The target was a DUF6125 family protein from Eggerthellaceae.

Target sequence: MNDTLRNLGKDELVELLEIYAKNLIALDGTWFQSLEREEGMDTAVRHDIEAWRRFSVSEARRIKKFLGLDERPGIEGLARALALRCQSAANVDEILVEGDELTYRIVDCRVQNARKRKGMGFHPCRSVGVVEYGL

Starting minibinder sequence: QSDLIEVFSFTVPAEKEFAAVFAFLERPQHFPMDDDWVIVLSRDEETGQLTIKVFGTRELTPEERARFEELAADVEAIDPDEDDDD

This is the structural model for those sequences.
């Protein structure tokens, strides 16, 4: 572990996690753009679906271990784990638990807006918007 | 507070619920159209399975429904015990 990382404060580390999450999403986008250009949109989408499925299984396993959750942690454990996802660090989402229900709101991704400005027609996080429920 | 309606739902076995929820919620870029999506998870008391419900602003077209069915089938095919490829 290098000393630069170890010397960062808590707030700086949280900000760096957001940066890393955005970098991961950007890397996915560059692979997607390459496939779209060479093989077409349908092929790019199929590969992106599989990539995110496999990534999500790995991420879920690692976060479950990090939190020390049981094999069946219930809705509360699930809510804790979802809050630590890479996408939760890069975007704004809302996770609410009431009784035995978990509600998740999708927030617009700024990456999709940047793609529209450049006329590319690609990038994930399409449906992640601002919070519309009052609290 | 909003005029959202339930447009899609499916269930997953308890042994897959953790991985399935992660996989489904990290797929909004693959949803069939832009909307104000809200996802609600609840446990079915009779089966013990997790139900994933999708709420949106309007009914789905047949093509949009087929896309959600494809995503749900992809999630249902998850092997939660498969080692990652990192």

All structures and changes in binding described here were predicted computationally, and none was measured in the laboratory.

The predicted effect of the first mutation, I39V, on binding was neutral. Ile39, in the binder's second strand, formed a backbone hydrogen bond with target Tyr104 and also packed against it. The shorter valine kept the bond but lost the packing, while binder Glu26 and Val38 gained contacts with target Gln87 and Arg105, respectively. The starting design remained the parent sequence, the best design so far against which each mutant was judged.

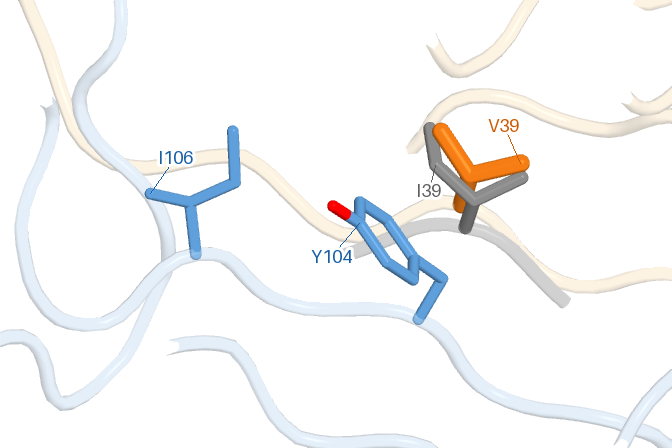
The I39V site with target Tyr104 and Ile106, showing the old side chain in gray, the new one in orange and target residues in blue. Dashes in these pictures mark polar contacts in a single prediction; the text goes by what most predictions agree on, which may be fewer bonds.

R27F was expected to leave affinity for the target intact. The binder's loop residue Arg27 lay against target Ile49 and Arg53, bringing positive charges together, whereas phenylalanine made no persistent contact. Relief of the repulsion may have offset the lost packing, and the mutation was not kept.

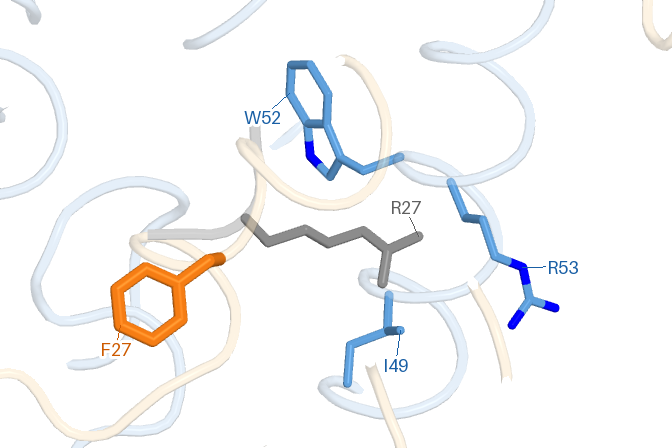
The R27F site with target Ile49, Trp52 and Arg53.

Introducing P28A left predicted affinity unchanged. Pro28, in the same binder loop, rested on target Ile106, and alanine gave up that contact. The binder shifted, bringing its Ala14 and Glu17 against target Arg72 while its Val21 left target Leu78. These gains and losses apparently balanced, and the parent sequence stood.

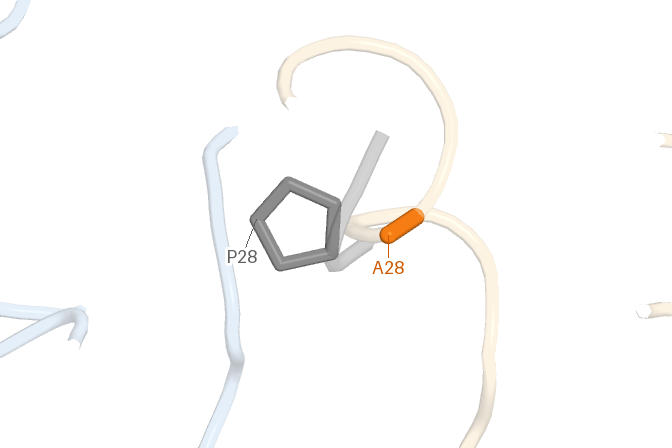
The P28A site, with the old binder superimposed on the new pose.

The P80E mutant was modelled to bind about as tightly as the parent sequence. Binder Pro80, a loop residue, only grazed target Val57 and Arg61. Glutamate gained a backbone hydrogen bond to Arg61 but placed its negative charge near target Glu71, which may have cancelled any benefit. Proline was retained.

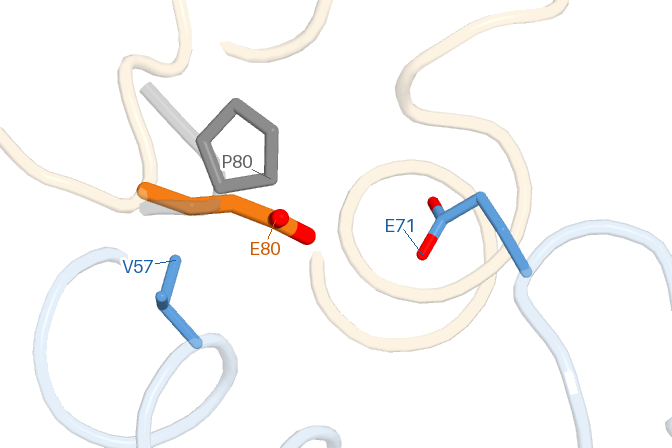
The P80E site with target Val57 and Glu71.

When the binder was modified through D34T, its computed affinity held steady. Neither aspartate nor threonine at this loop position engaged the target consistently. Small adjustments elsewhere, including packing of binder Val38 on target Arg105, brought no net advantage, and the mutant was set aside.

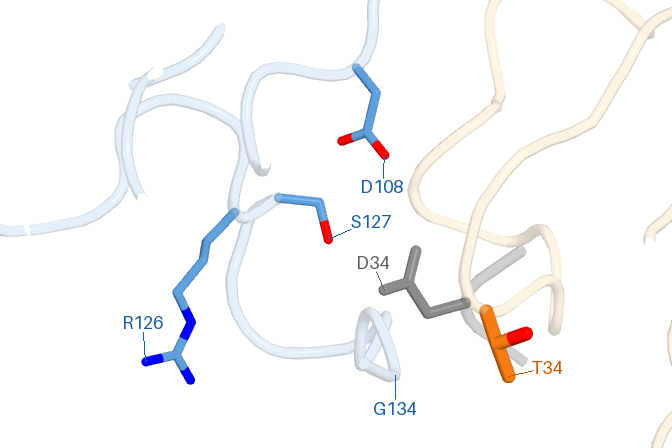
The D34T site with target Asp108, Arg126, Ser127 and Gly134.

D84N appeared inconsequential for predicted binding. In the binder's acidic tail, Asp84 touched target Ser58 and formed a salt bridge with target Arg61, which the neutral asparagine scarcely reached. That particular bridge therefore seemed dispensable, perhaps because neighbouring acidic residues preserved the tail's attraction to the target. The parent sequence was unchanged.

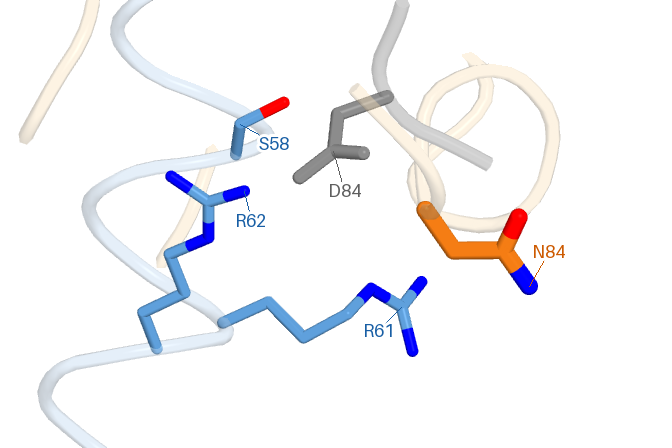
The D84N site with target Ser58, Arg61 and Arg62.

The effect of D34V on modelled binding was neutral. Valine, like threonine before it, found no stable partner from this loop position. Binder Glu17 and Phe18 gained backbone hydrogen bonds to target Glu71, while binder Glu26 lost its bond to target Ser56. Position 34 thus seemed tolerant of charged, polar and hydrophobic side chains, and aspartate stayed.

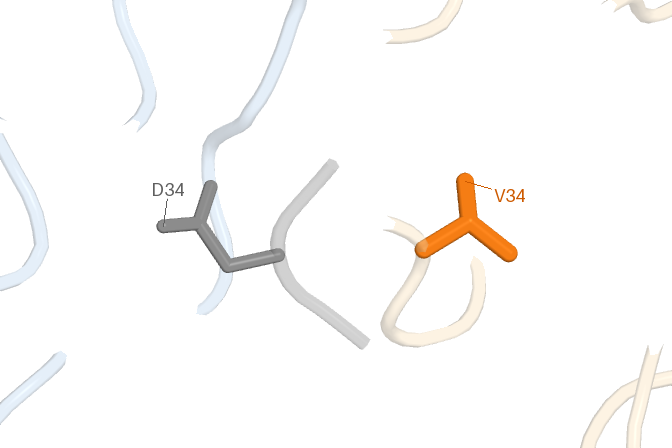
The D34V site, with the old binder superimposed on the new pose.

E15V was expected to raise affinity for the target. Position 15 lay in the loop preceding the binder's first helix, and neither residue there held a contact with the target. Nearby, binder Phe18 exchanged packing on target Ala60 for Gly77, and farther away binder Ile39 ceased to pack on target Tyr104. The contacts did not clearly explain the gain, although valine may have altered how the helix was seated. This mutant became the parent sequence.

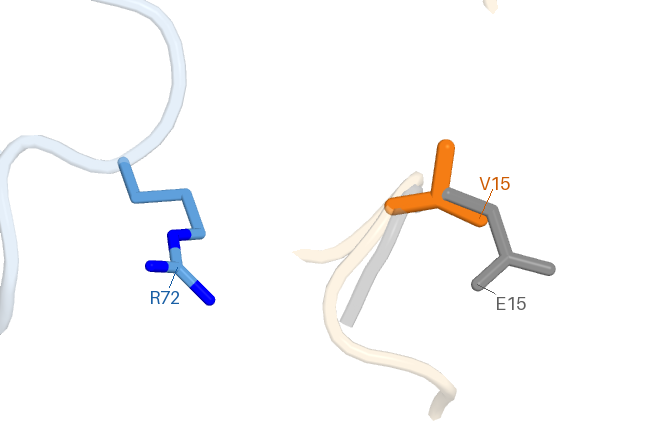
The E15V site with target Arg72.

Introducing I39V into the new parent sequence decreased its predicted affinity. Both isoleucine and valine made only the backbone hydrogen bond to target Tyr104, so the contacts offered no explanation. The same strand mutation had been neutral in the starting design, suggesting that its effect depended on the surrounding sequence. Isoleucine was retained.

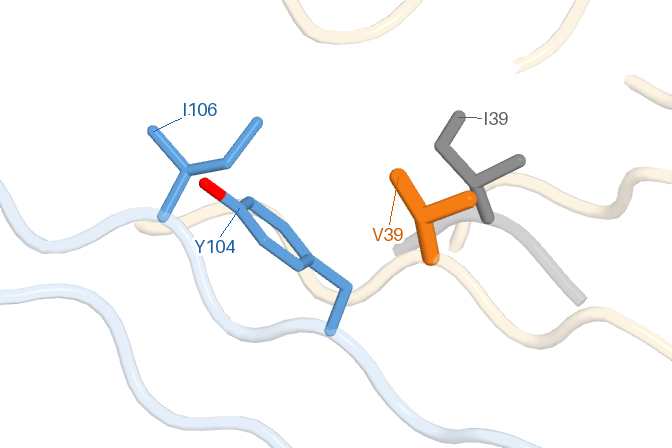
The I39V site with target Tyr104 and Ile106.

The H30Q mutant was modelled as a looser binder than the parent sequence. The binder's loop residue His30 hydrogen-bonded to target Asp48 and nestled against Asp48, Ile49 and Trp52, whereas glutamine merely brushed Ile49. Binder Asp74 also lost its salt bridge to target Arg53, although another formed between binder Asp36 and target Arg105. The imidazole ring probably combined a flat packing surface with a well-placed donor in a way the flexible amide could not, and histidine was kept.

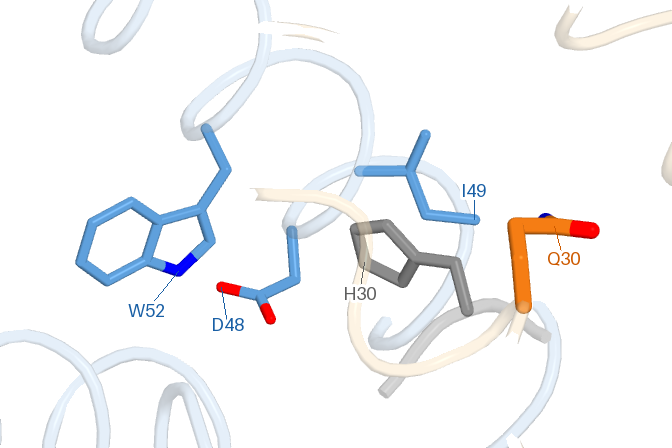
The H30Q site with target Asp48, Ile49 and Trp52.

With D74E, the binder's computed affinity fell. Asp74, in its second helix, packed against target Ile49 and Arg53 and formed a salt bridge with the latter. Glutamate maintained none of this, and binder His30 lost its hold on target Asp48. Since the charge was conserved, the extra methylene group presumably misplaced the carboxylate. The mutation was discarded.

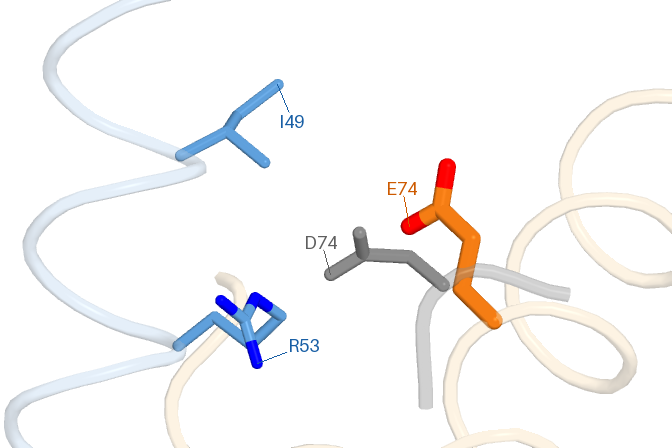
The D74E site with target Ile49 and Arg53.

F22W appeared strongly detrimental to predicted binding. From the binder's first helix, Phe22 occupied a pocket lined by target Ser56, Glu59, Ala60, Ile63, Ala81, Leu82 and Arg85. Tryptophan touched the same residues and added a hydrogen bond to Glu59, but the binder moved, separating its Pro28 from target Ile106 and breaking the bond from its His30 to target Asp48. The larger ring seemingly fitted only at the expense of other parts of the interface, and phenylalanine remained.

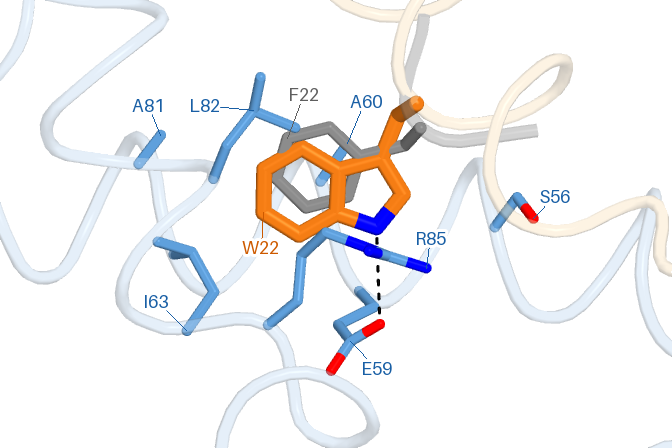
The F22W site with target Ser56, Glu59, Ala60, Ile63, Ala81, Leu82 and Arg85.

The predicted effect of F31I on binding was sharply negative. The binder's loop residue Phe31 lay against target Ile106, whereas isoleucine made only glancing contact with target Arg126. Binder Pro28 and His30 also lost their packing on target Ile106 and Asp48, respectively. The aromatic ring may have supported the whole loop in a manner that a smaller, branched side chain could not. The mutant was not carried forward.

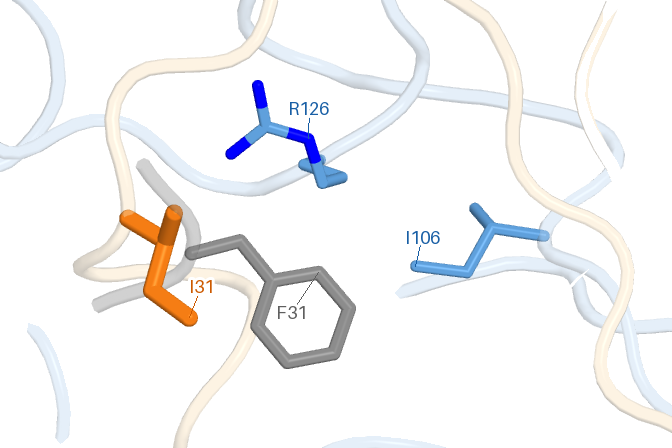
The F31I site with target Ile106 and Arg126.

R27Q was expected to leave affinity essentially as it was. Glutamine removed the binder loop's positive charge beside target Arg53, and instead packed on target Ile49 and hydrogen-bonded to its backbone. Although this chemistry looked more suitable, it did no better than arginine. Together with R27F, the result suggested a permissive position, and the parent sequence stood.

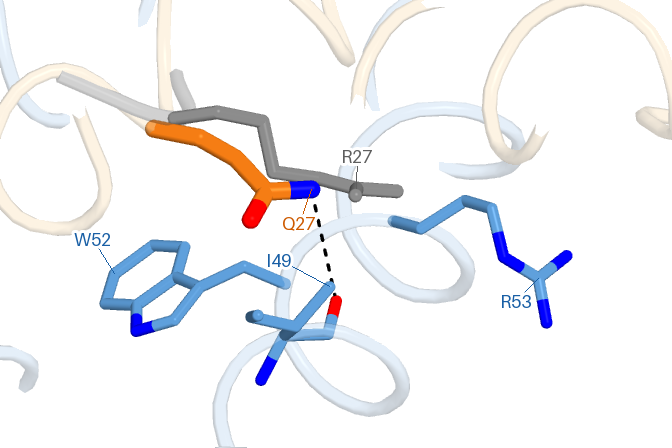
The R27Q site with target Ile49, Trp52 and Arg53.

Introducing F18L lowered the binder's modelled affinity. Phe18, in its first helix, spread across target Lys64, Leu69, Pro73, Gly77, Leu78 and Ala81, a largely nonpolar patch. Leucine reached only Ala60 and Lys64, and as the binder shifted, its His30 came away from target Asp48. A new salt bridge between binder Glu17 and target Arg72 did not compensate. The patch apparently called for the breadth of an aromatic ring, and Phe18 was kept.

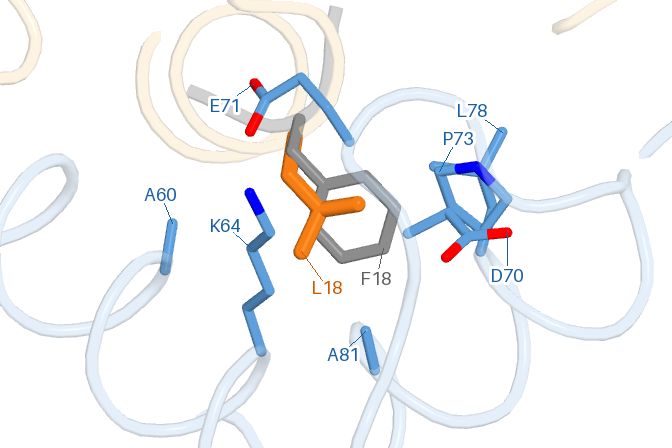
The F18L site with target Ala60, Lys64, Asp70, Glu71, Pro73, Leu78 and Ala81.

The E26S mutant was predicted to be a tighter binder than the parent sequence. At the end of the binder's first helix, Glu26 hydrogen-bonded to target Ser56 and formed a salt bridge with target Arg85, but also lay near the negatively charged target Glu59. Serine instead packed against target Trp52 and made a backbone hydrogen bond to target Gln87. Binder Phe22 and Leu25 gained backbone hydrogen bonds to target Ser56 and Arg85, respectively, and binder Ala23 met target Arg53. Removing bulk and repulsion plausibly let the helix settle closer, outweighing the lost salt bridge. E26S joined E15V in the parent sequence.

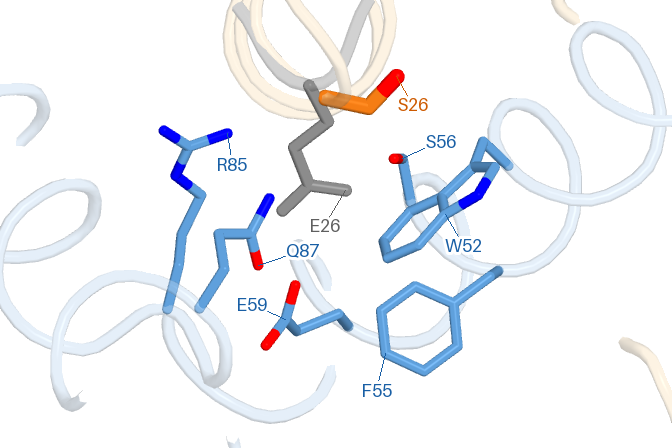
The E26S site with target Trp52, Phe55, Ser56, Glu59, Arg85 and Gln87.

On modification through E17D, computed affinity declined. Neither acid at this position in the binder's first helix had a lasting target contact, and the only loss was the packing of binder Phe18 on target Gly77. Aspartate's lower helix propensity might have unsettled that neighbour, but the contacts gave little evidence. Glutamate was retained.

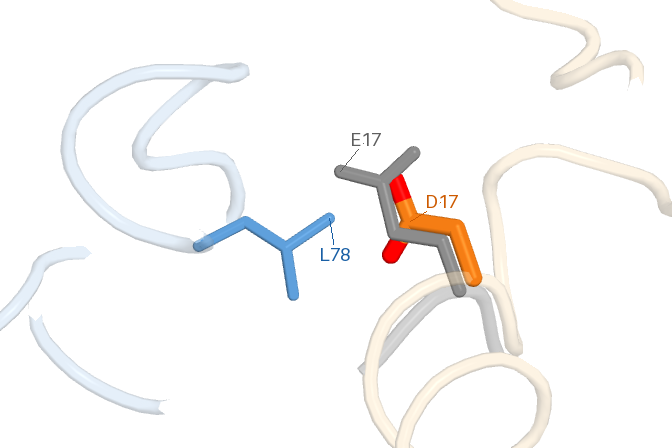
The E17D site with target Leu78.

I39E appeared detrimental to modelled binding. Glutamate preserved the binder strand's backbone hydrogen bond with target Tyr104 and even packed against that residue. In the binder's first helix, Glu17 and Ser26 gained polar interactions, but Phe18 left target Gly77, Ala23 left target Arg53, and Phe22 lost its backbone bond to target Ser56. As valine had also fared worse once E15V was present, isoleucine may have helped to position the strand against the helix. The mutation was rejected.

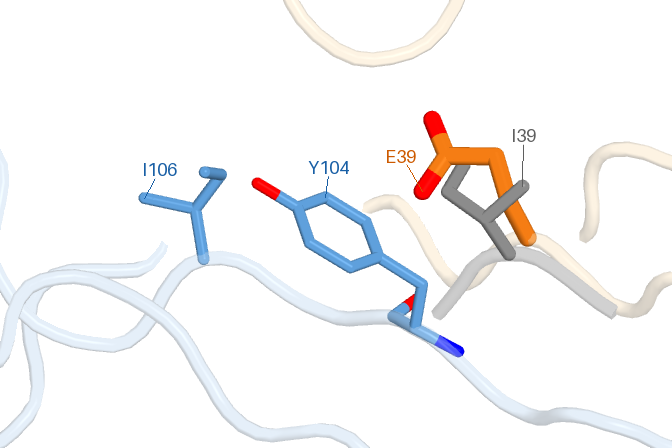
The I39E site with target Tyr104 and Ile106.

The best design overall carried E15V and E26S. It was predicted to bind far better than the starting design, and its interface was modelled with confidence.

Final sequence: QSDLIEVFSFTVPAVKEFAAVFAFLSRPQHFPMDDDWVIVLSRDEETGQLTIKVFGTRELTPEERARFEELAADVEAIDPDEDDDD

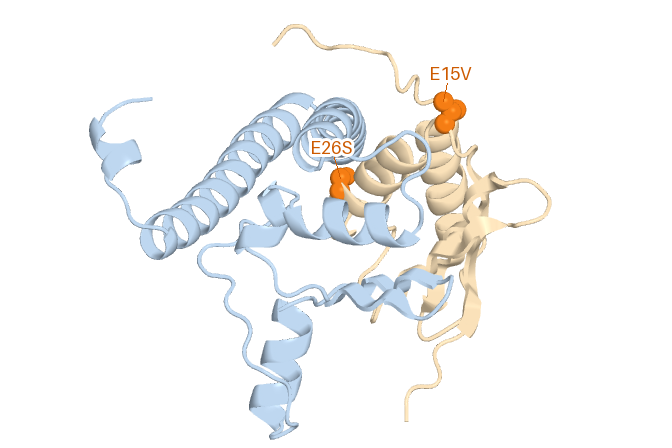
The final complex, with the target in pale blue, the binder in pale orange and the side chains changed by E15V and E26S as orange spheres.

Taken together, the predictions favoured a binder that engaged this target through a helix, a loop and a strand. On the helix, they preferred phenylalanine at positions 18 and 22, set into the largely nonpolar surface around target Ile63, Leu78, Ala81 and Leu82 and accompanied by binder Val21 and Leu25. Small, neutral serine suited position 26, near target Glu59, and valine was preferred to glutamate at position 15 despite making no direct contact. In the loop, they favoured His30 against target Asp48 and Trp52, together with an aromatic Phe31. Binder Trp37, Ile39 and Leu41 paired through their backbones with target Ile106, Tyr104 and Leu102, and isoleucine was the safest residue tried at position 39.

The changes to avoid, by these predictions, were shrinking Phe18, enlarging Phe22, removing the rings at positions 30 and 31, and placing an acid at position 39. Even exchanging one acid for the other was unfavourable at Glu17 and Asp74, although these binder residues, like Phe31, had no persistent target contact in the final model. Binder positions 27, 28, 34, 80 and 84 tolerated the substitutions tried. Overall, the predictions favoured keeping the helix and the His30 loop seated together over gaining any isolated hydrogen bond or salt bridge.